# Side-chain replacements in a nanobody designed against an HTH LuxR-type protein

The target is an HTH LuxR-type domain-containing protein from Actinomycetes.

Target sequence: MTTTDTQATPTLLTDAQRRAAAPLVYGGTNETIGAQIHLSAEGVASHLRTARNALGRRGCSRPVLAHALLTAREVRPPACQRSCPDFTVRDLRLLKALAEHSLNEDIGRAIGVPGSDVRTEIDALVAKAYADNAVHLVGLGHAWGILGESAPSGAGSRLEPADSTAGAE

Starting nanobody (numbered sequentially, not by an antibody scheme): QVQLAESGGGLVQPGGSLRLSCSASGGTDGIFREGWYRQAPGKQRELVASINPRLGGATNYADSVKGRFTISRDNVEKRVYLEMNNLKPEDTAVYYCNAIKDFEEYWGQGTQVTVSS

Predicted structure:
């Protein structure tokens, strides 16, 4: 099958799954995503469930799914013109834990609080970031360079520079 | 891992200027944020200024130093500077360099700044 996609990016998701996934990283609900892409909330849920399966994250939380989608580069980070808040290192660790663990017990363990306190901690971080919800917060974590690939000045984990180009930015 | 070293502290008269420098070594690629904090006797450590090298060098300042202090970064030499102008006695503190990398926080040993006539 000849493809017309010139990006050469390996694709784990169908176009339909990617269309449903793009508004998720802005914090969209299945209902709001469905309205945007002209599917029922159930149709959106089905696409996101199969995206979880394709990413090897069956049954994961929506924040973990958003993180997996962004790490795999199946979607782009949400647009944001705001500067990154002055997060403490503890705030950054909570954001990482939210992106990596579906269960509040595991999130709490990562930051040293009981699982029963995790919701309050996440809500405070969401508010500090002016995010719409925890899923959007994870998306903003990628937009601000907190999550995902580390990109120090003049280096990265991009293609091996063996193609000798400065244009591979 | 990351090791931070401050220099440039000292004694200065009110209205004077100082330039603090912080050098970073030991695995400095991927630093998310660098900054300066200060702690006066009997007070909690407070943020003075920060810079985020990944976000185009975005800066943040405490209200008490805006317009007087400037943070900057030499990305090649991995140095962070704090230019302090129009210094006041209330700026007297130990100044600490800080960096965040890989969700870990690193501190220098501090340099004393004393503003006194």
């Amino acid at each position: 099958m000849t493809t017309t996609d010139t990006q050469a990016t390996p694709t784990l998701l169908t176009d339909a799954q990617r269309r449903a996934a793009a508004p998720l990283v802005y914090g969209g609900t299945n209902e709001t995503i469905g309205a945007q892409i002209h599917l029922s909330a159930e149709g959106v849920a089905s696409h996101l469930r199969t995206a979880r399966n394709a990413l090897g994250r069956r049954g994961c939380s929506r924040p973990v799914l958003a993180h997996a989608l962004l790490t795999a580069r199946e979607v782009r980070p949400p647009a944001c013109q705001r500067s990154c808040p002055d997060f403490t290192v503890r705030d950054l660790r909570l954001l990482k834990a939210l992106a990596e663990h579906s269960l509040n017990e595991d999130i709490g363990r990562a930051i040293g609080v009981p699982g029963s306190d995790v919701r309050t901690e996440i809500d405070a971080l969401v508010a500090k970031a002016y995010a719409d919800n925890a899923v959007h917060l994870v998306g903003l974590g990628h937009a601000w360079g907190i999550l995902g690939e580390s990109a120090p000045s003049g280096a990265g984990s991009r293609l091996e520079p063996a193609d000798s180009t400065a244009g591979a930015e | 891992q990351v090791q931070l070293a401050e220099s440039g502290g000292g004694l200065v008269q009110p209205g004077g200027s100082l330039r603090l420098s912080c050098s970073a070594s030991g695995g400095t690629d991927g630093i998310f944020r660098e900054g300066w904090y200060r702690q006066a006797p009997g007070k909690q450590r407070e943020l003075v200024a920060s810079i985020n090298p990944r976000l185009g060098g975005a800066t943040n300042y405490a209200d008490s130093v805006k317009g007087r202090f400037t943070i900057s970064r030499d990305n090649v030499e991995k140095r962070v500077y704090l230019e302090m102008n129009n210094l006041k006695p209330e700026d007297t503190a130990v100044y600490y360099c800080n960096a965040i990398k890989d969700f870990e926080e690193y501190w220098g040993q501090g340099t004393q700044v004393t503003v006194s006539s």

All structures and outcomes described here are computed predictions, not experimental measurements.

## Trial 1: F32→S + R33→A

With F32→S + R33→A in the nanobody's CDR1, predicted binding deteriorates sharply relative to the starting design, which serves as the reference. Binder F32 rests against target L92 and I146, while binder R33 forms a salt bridge with target D86 and a hydrogen bond to the target F87 backbone. The variant has no reliable bound pose. Its small side chains probably give up both hydrophobic burial and charge pairing, although the effects cannot be separated.

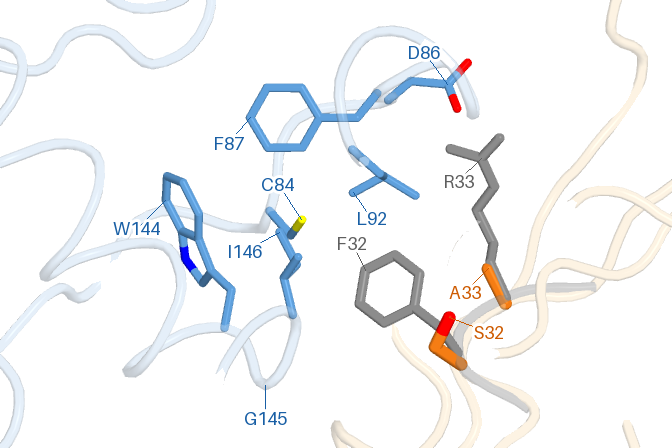
F32→S + R33→A laid onto the reference pose near target D86, F87, L92 and I146, with old side chains gray, new ones orange and target residues blue. Here and below, any dashes link polar atoms that lie close in one sampled model; only those that persist from model to model count as bonds in the text.

## Trial 2: R33→K + R54→H

The R33→K + R54→H variant is predicted to bind worse than the reference, which is kept. In CDR2, binder R54 hydrogen-bonds to target S150 and the target G145 backbone. The variant cannot be placed with confidence. Lysine retains the charge at binder position 33 but lacks the guanidinium group that may engage target D86 and F87 together, and histidine may be too short to reach R54's partners.

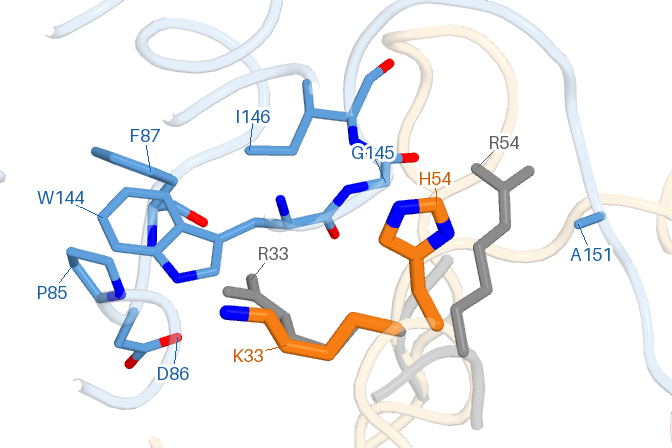
R33→K + R54→H laid onto the reference pose near target D86, F87 and G145.

## Trial 3: F103→Q + E105→W

Against the target, the F103→Q + E105→W form is predicted to perform far worse than the reference, and it is dropped. In CDR3, binder F103 lies against target L92, R93, K96 and I146, and its backbone hydrogen-bonds to R93. Binder E105 touches target V89. No dependable pose emerges for the variant. Glutamine may be too polar for this patch, tryptophan too bulky beside it, or both.

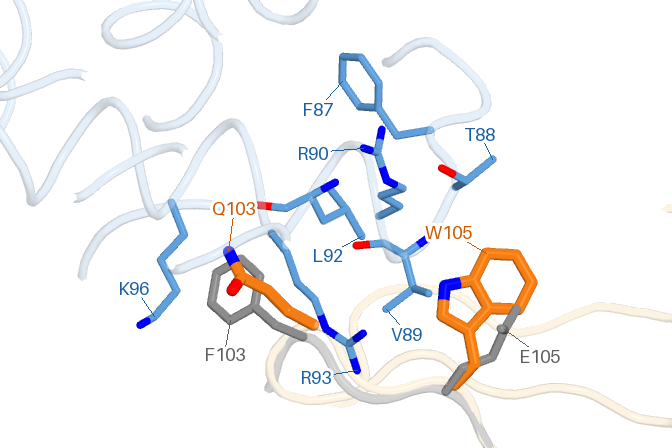
F103→Q + E105→W laid onto the reference pose near target V89, L92, R93 and K96.

## Trial 4: R33→S + I100→V

Introduced into the reference, R33→S + I100→V produces a large loss in predicted binding and is not retained. Binder I100, in CDR3, contacts target L92, and valine offers less nonpolar surface there. Serine at binder position 33 cannot form the salt bridge to target D86. Either change could contribute, but the variant's placement is too uncertain to tell.

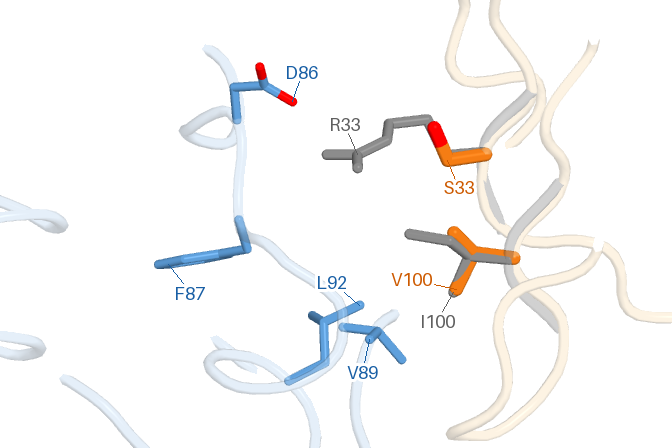
R33→S + I100→V laid onto the reference pose near target D86, F87, V89 and L92.

## Trial 5: G30→D + F103→W

With G30→D + F103→W, predicted binding deteriorates greatly, and the reference stands. Binder G30, in CDR1, has no stable target contact, whereas F103 sits within the interface. The variant yields no trustworthy pose. The larger indole may fit poorly against target L92 and K96, although exchanging glycine for aspartate could also alter the shape of CDR1.

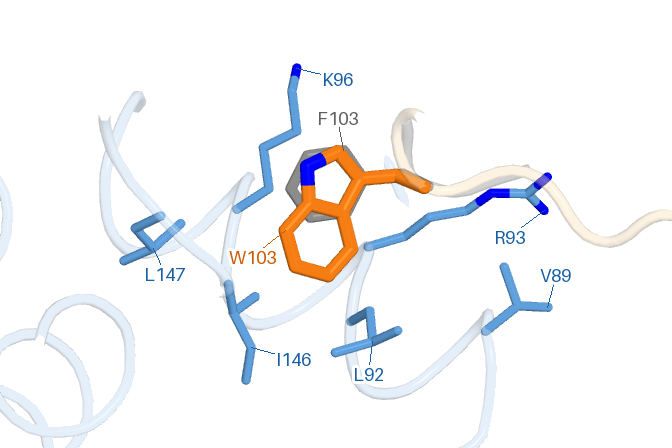
F103→W laid onto the reference pose near target L92, R93, K96 and I146.

## Trial 6: N52→Y + A58→S

The N52→Y + A58→S variant is predicted to bind far better and becomes the reference. Neither original CDR2 residue contacts the target consistently. Binder Y52 now lies against target C84 and hydrogen-bonds to target D86 and the P85 backbone, while binder S58 remains without a steady partner.

The pose also shifts, so that binder S50 hydrogen-bonds to target D86 and binder N60 rests against it. Fuller polar engagement of this aspartate is a plausible source of the gain. The contacts point to the tyrosine, but the trial does not isolate it.

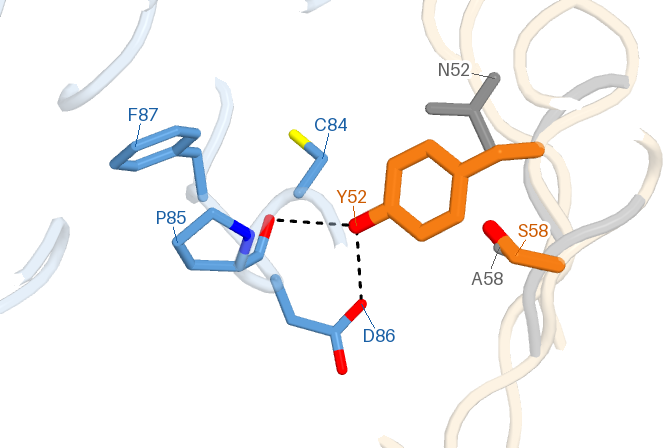
N52→Y + A58→S near target C84, P85, D86 and F87, with the old binder laid onto the new pose.

## Trial 7: R33→G + R54→N

Against the target, the R33→G + R54→N form is predicted to perform far worse than the new reference, and it is discarded. In that reference, binder R33 still holds target D86 and the F87 backbone, and binder R54 leans on target S150. No reliable complex is obtained for the variant. Glycine removes the salt-bridging side chain altogether, and the shorter asparagine may add to the loss.

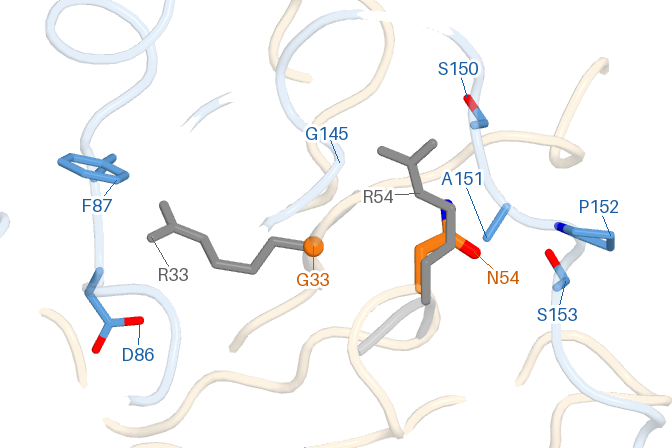
R33→G + R54→N laid onto the reference pose near target D86, F87 and S150.

## Trial 8: R33→N + I51→L

Introduced into the reference, R33→N + I51→L produces a large loss in computed binding and is set aside. Binder I51, in CDR2, has no persistent target contact, so any effect there is probably indirect. Asparagine can donate hydrogen bonds, but it lacks the charge and reach that binder R33 brings to target D86. This explanation is tentative because the variant's pose is unresolved.

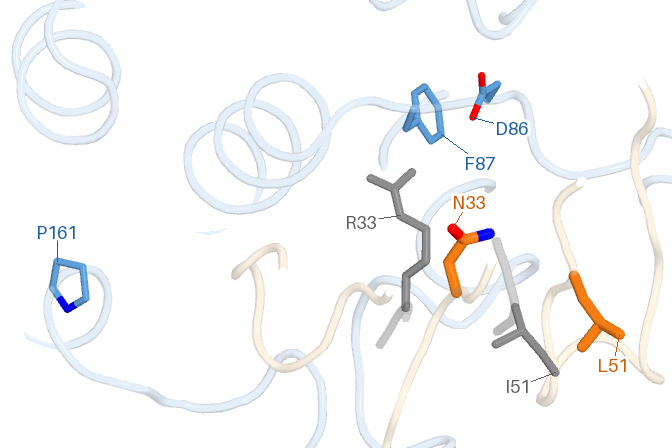
R33→N + I51→L with target D86, F87 and P161.

## Trial 9: L55→F + F103→I

With L55→F + F103→I, predicted binding deteriorates steeply, leaving the reference unchanged. Binder L55, in CDR2, nestles against target C84 and W144, and binder F103 covers the patch around target L92. Both replacements are hydrophobic, yet the variant has no convincing pose. Shape therefore appears to matter at one or both sites.

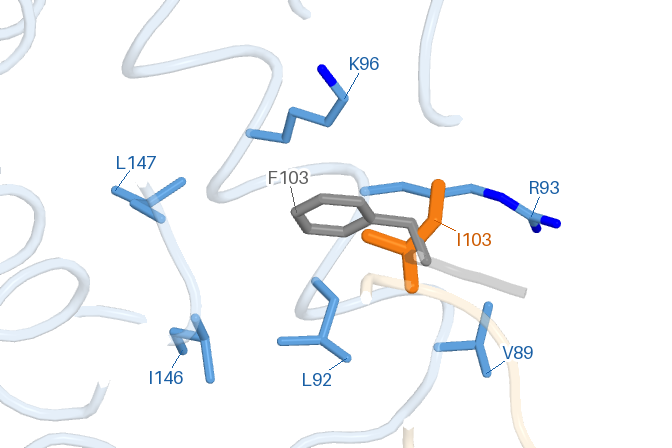
F103→I with target L92, R93, K96 and I146.

## Trial 10: G30→Y + L55→Y

The G30→Y + L55→Y variant is predicted to bind far worse than the reference and is not carried forward. Binder Y30 reaches target S157, where glycine had no steady partner. Binder Y55 keeps the leucine's contacts with target C84 and W144 and adds a hydrogen bond to the W144 backbone.

However, the pose moves, and target D86 loses its packing with binder L47 and its hydrogen bonds with binder S50 and N60. The local gains seem to come at the expense of more valuable interactions around the aspartate.

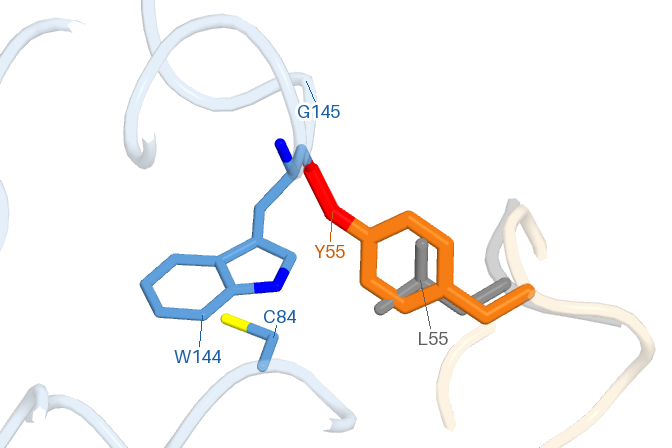
L55→Y near target C84, W144 and G145, with the old binder laid onto the new pose.

## Trial 11: L55→D + F103→Y

Against the target, the L55→D + F103→Y form is predicted to perform far worse than the reference, which remains in place. Binder D55 only grazes target W144 and G145, suggesting that a short, charged side chain substitutes poorly for leucine. Binder Y103 retains packing with target L92 and K96 and the backbone hydrogen bond to R93. It no longer packs against target R93 or I146, but hydrogen-bonds to the I146 backbone. In the shifted pose, binder S50 and N60 again lose their hold on target D86, which may compound the loss.

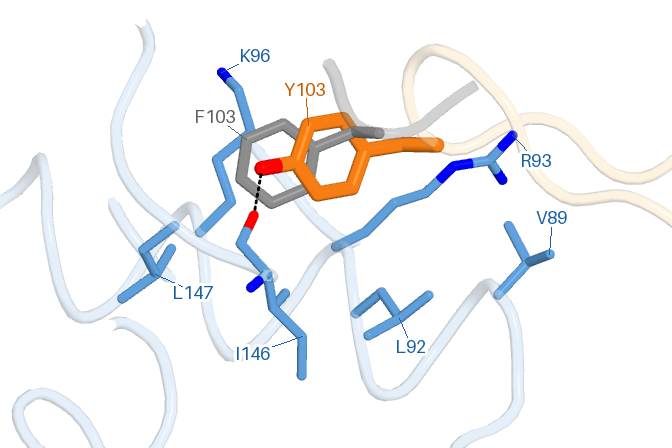
F103→Y with target L92, R93, K96 and I146.

## Trial 12: R33→G + E104→Q

Introduced into the reference, R33→G + E104→Q produces a large loss in predicted binding and is dropped. Binder R33 pairs with target D86, and binder E104, in CDR3, pairs with target R93. The variant cannot be positioned reliably. Neither replacement carries a charge, so loss of these salt bridges is a likely cause, with the share of each unknown.

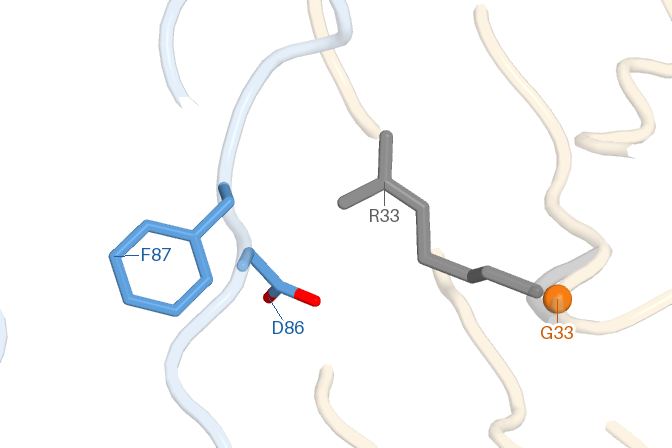
R33→G laid onto the reference pose near target D86 and F87.

## Trial 13: Y52→L + F103→W

With Y52→L + F103→W, modelled binding deteriorates severely, and the reference is retained. Leucine cannot reproduce the hydrogen bonds from binder Y52 to target P85 and D86. Tryptophan at binder position 103 again accompanies an uncertain pose, as in trial 5. This is consistent with crowding near target L92, although neither trial tests it alone.

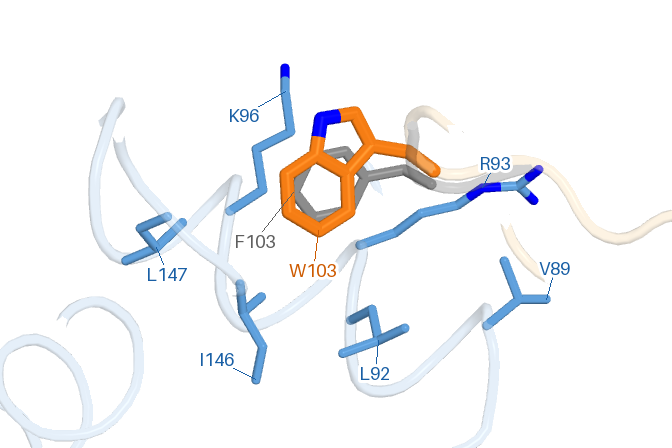
F103→W laid onto the reference pose near target L92, R93, K96 and I146.

## Trial 14: Y52→F + F103→I

The Y52→F + F103→I variant is predicted to bind about as well as the reference and does not displace it. Binder F52 keeps the contact with target C84 but loses the tyrosine's hydrogen bonds. Binder I103 touches only target L92 and R93. As the pose shifts, binder N60 gains a hydrogen bond to target S83, binder F32 leaves target L92, and binder E104 loses its salt bridge to target R93.

The contacts do not readily explain the unchanged outcome. It indicates that neither the hydroxyl at binder position 52 nor the ring at 103 is indispensable here, and it casts suspicion on L55→F in trial 9.

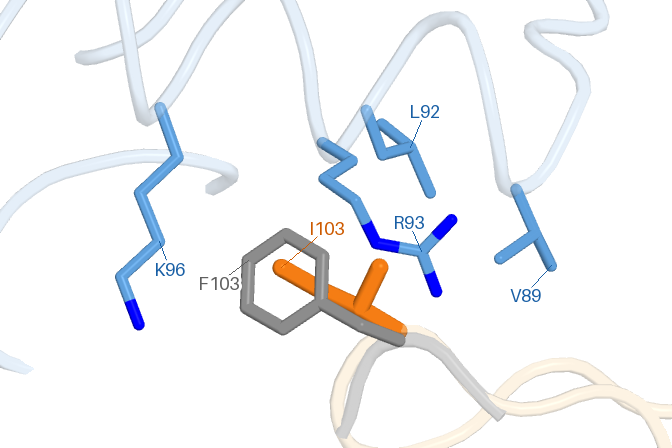
F103→I near target V89, L92, R93 and K96, with the old binder laid onto the new pose.

## Trial 15: G30→R + E34→L

Against the target, the G30→R + E34→L form is predicted to perform better than the reference, and it takes over that role. Neither original CDR1 residue has a stable target contact. Afterwards, binder R30 merely brushes target S150, binder L34 still has no steady partner, and the pose shifts. Direct contacts do not account for the gain, which might reflect altered loop conformation or a more positive charge near target D86.

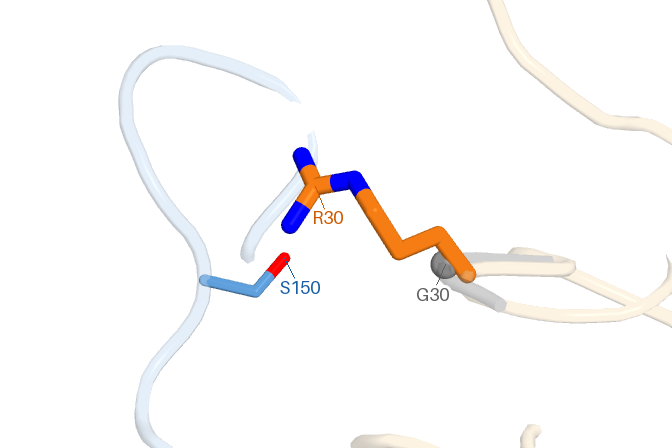
G30→R with target S150.

## Trial 16: Y52→F + E105→F

Introduced into the reference, Y52→F + E105→F produces a large loss in predicted binding and is not adopted. Binder Y52 hydrogen-bonds to target D86 and the P85 backbone, and binder E105 rests on target V89. The variant has no dependable pose. Because Y52→F is tolerated in trial 14 and E105→W accompanies the loss in trial 3, an aromatic residue at 105 is the likelier cause, though the backgrounds differ.

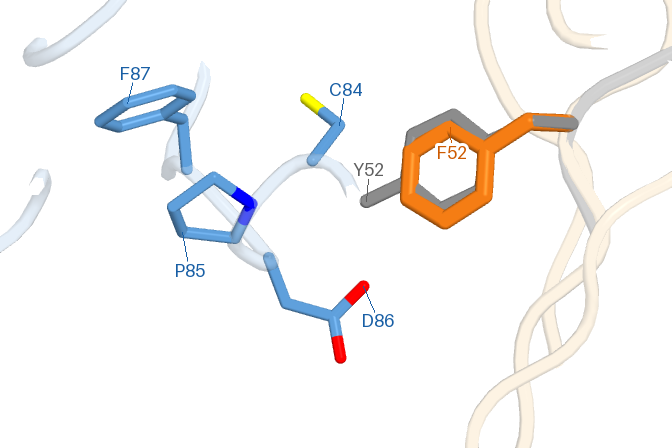
Y52→F laid onto the reference pose near target C84, P85, D86 and F87.

## Final design and target preferences

The best design comes from trial 15. It carries G30→R + E34→L + N52→Y + A58→S and is predicted to bind far better than the starting nanobody, with a confidently modelled interface.

Final sequence: QVQLAESGGGLVQPGGSLRLSCSASGGTDRIFRLGWYRQAPGKQRELVASIYPRLGGSTNYADSVKGRFTISRDNVEKRVYLEMNNLKPEDTAVYYCNAIKDFEEYWGQGTQVTVSS

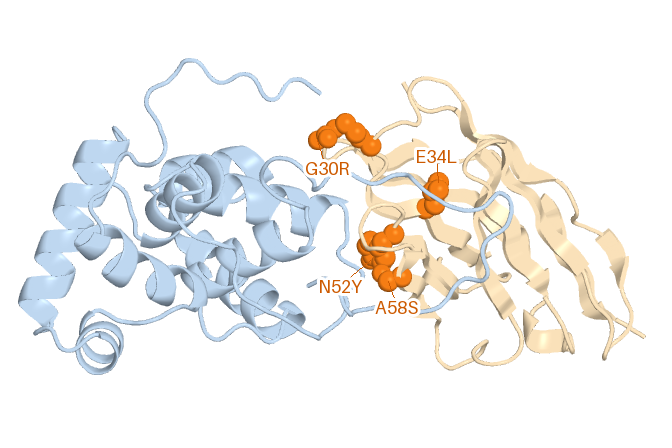
The final complex, with the target pale blue, the binder pale orange and side chains that differ from the start as orange spheres.

The predictions favor a binder that surrounds target D86. Binder R33 supplies the salt bridge, S50, Y52 and N60 supply hydrogen bonds, and L47 adds packing. Every variant lacking R33 fares worse, even with lysine, although each carries another replacement. An aromatic ring appears to suit binder position 52.

The predictions also favor moderately sized nonpolar side chains on the target's hydrophobic surfaces: binder F32, I100 and F103 around target L92, and binder L55 on target W144. Isoleucine is tolerated at binder position 103 in one pairing. Alongside it, binder E104 pairs with target R93, and binder E105 covers target V89.

Subject to the limits of paired replacements, the predictions argue against aromatic or acidic residues at binder position 55, tryptophan or polar side chains at 103, and aromatic residues at 105. They also disfavor gaining contacts elsewhere at the cost of those around target D86.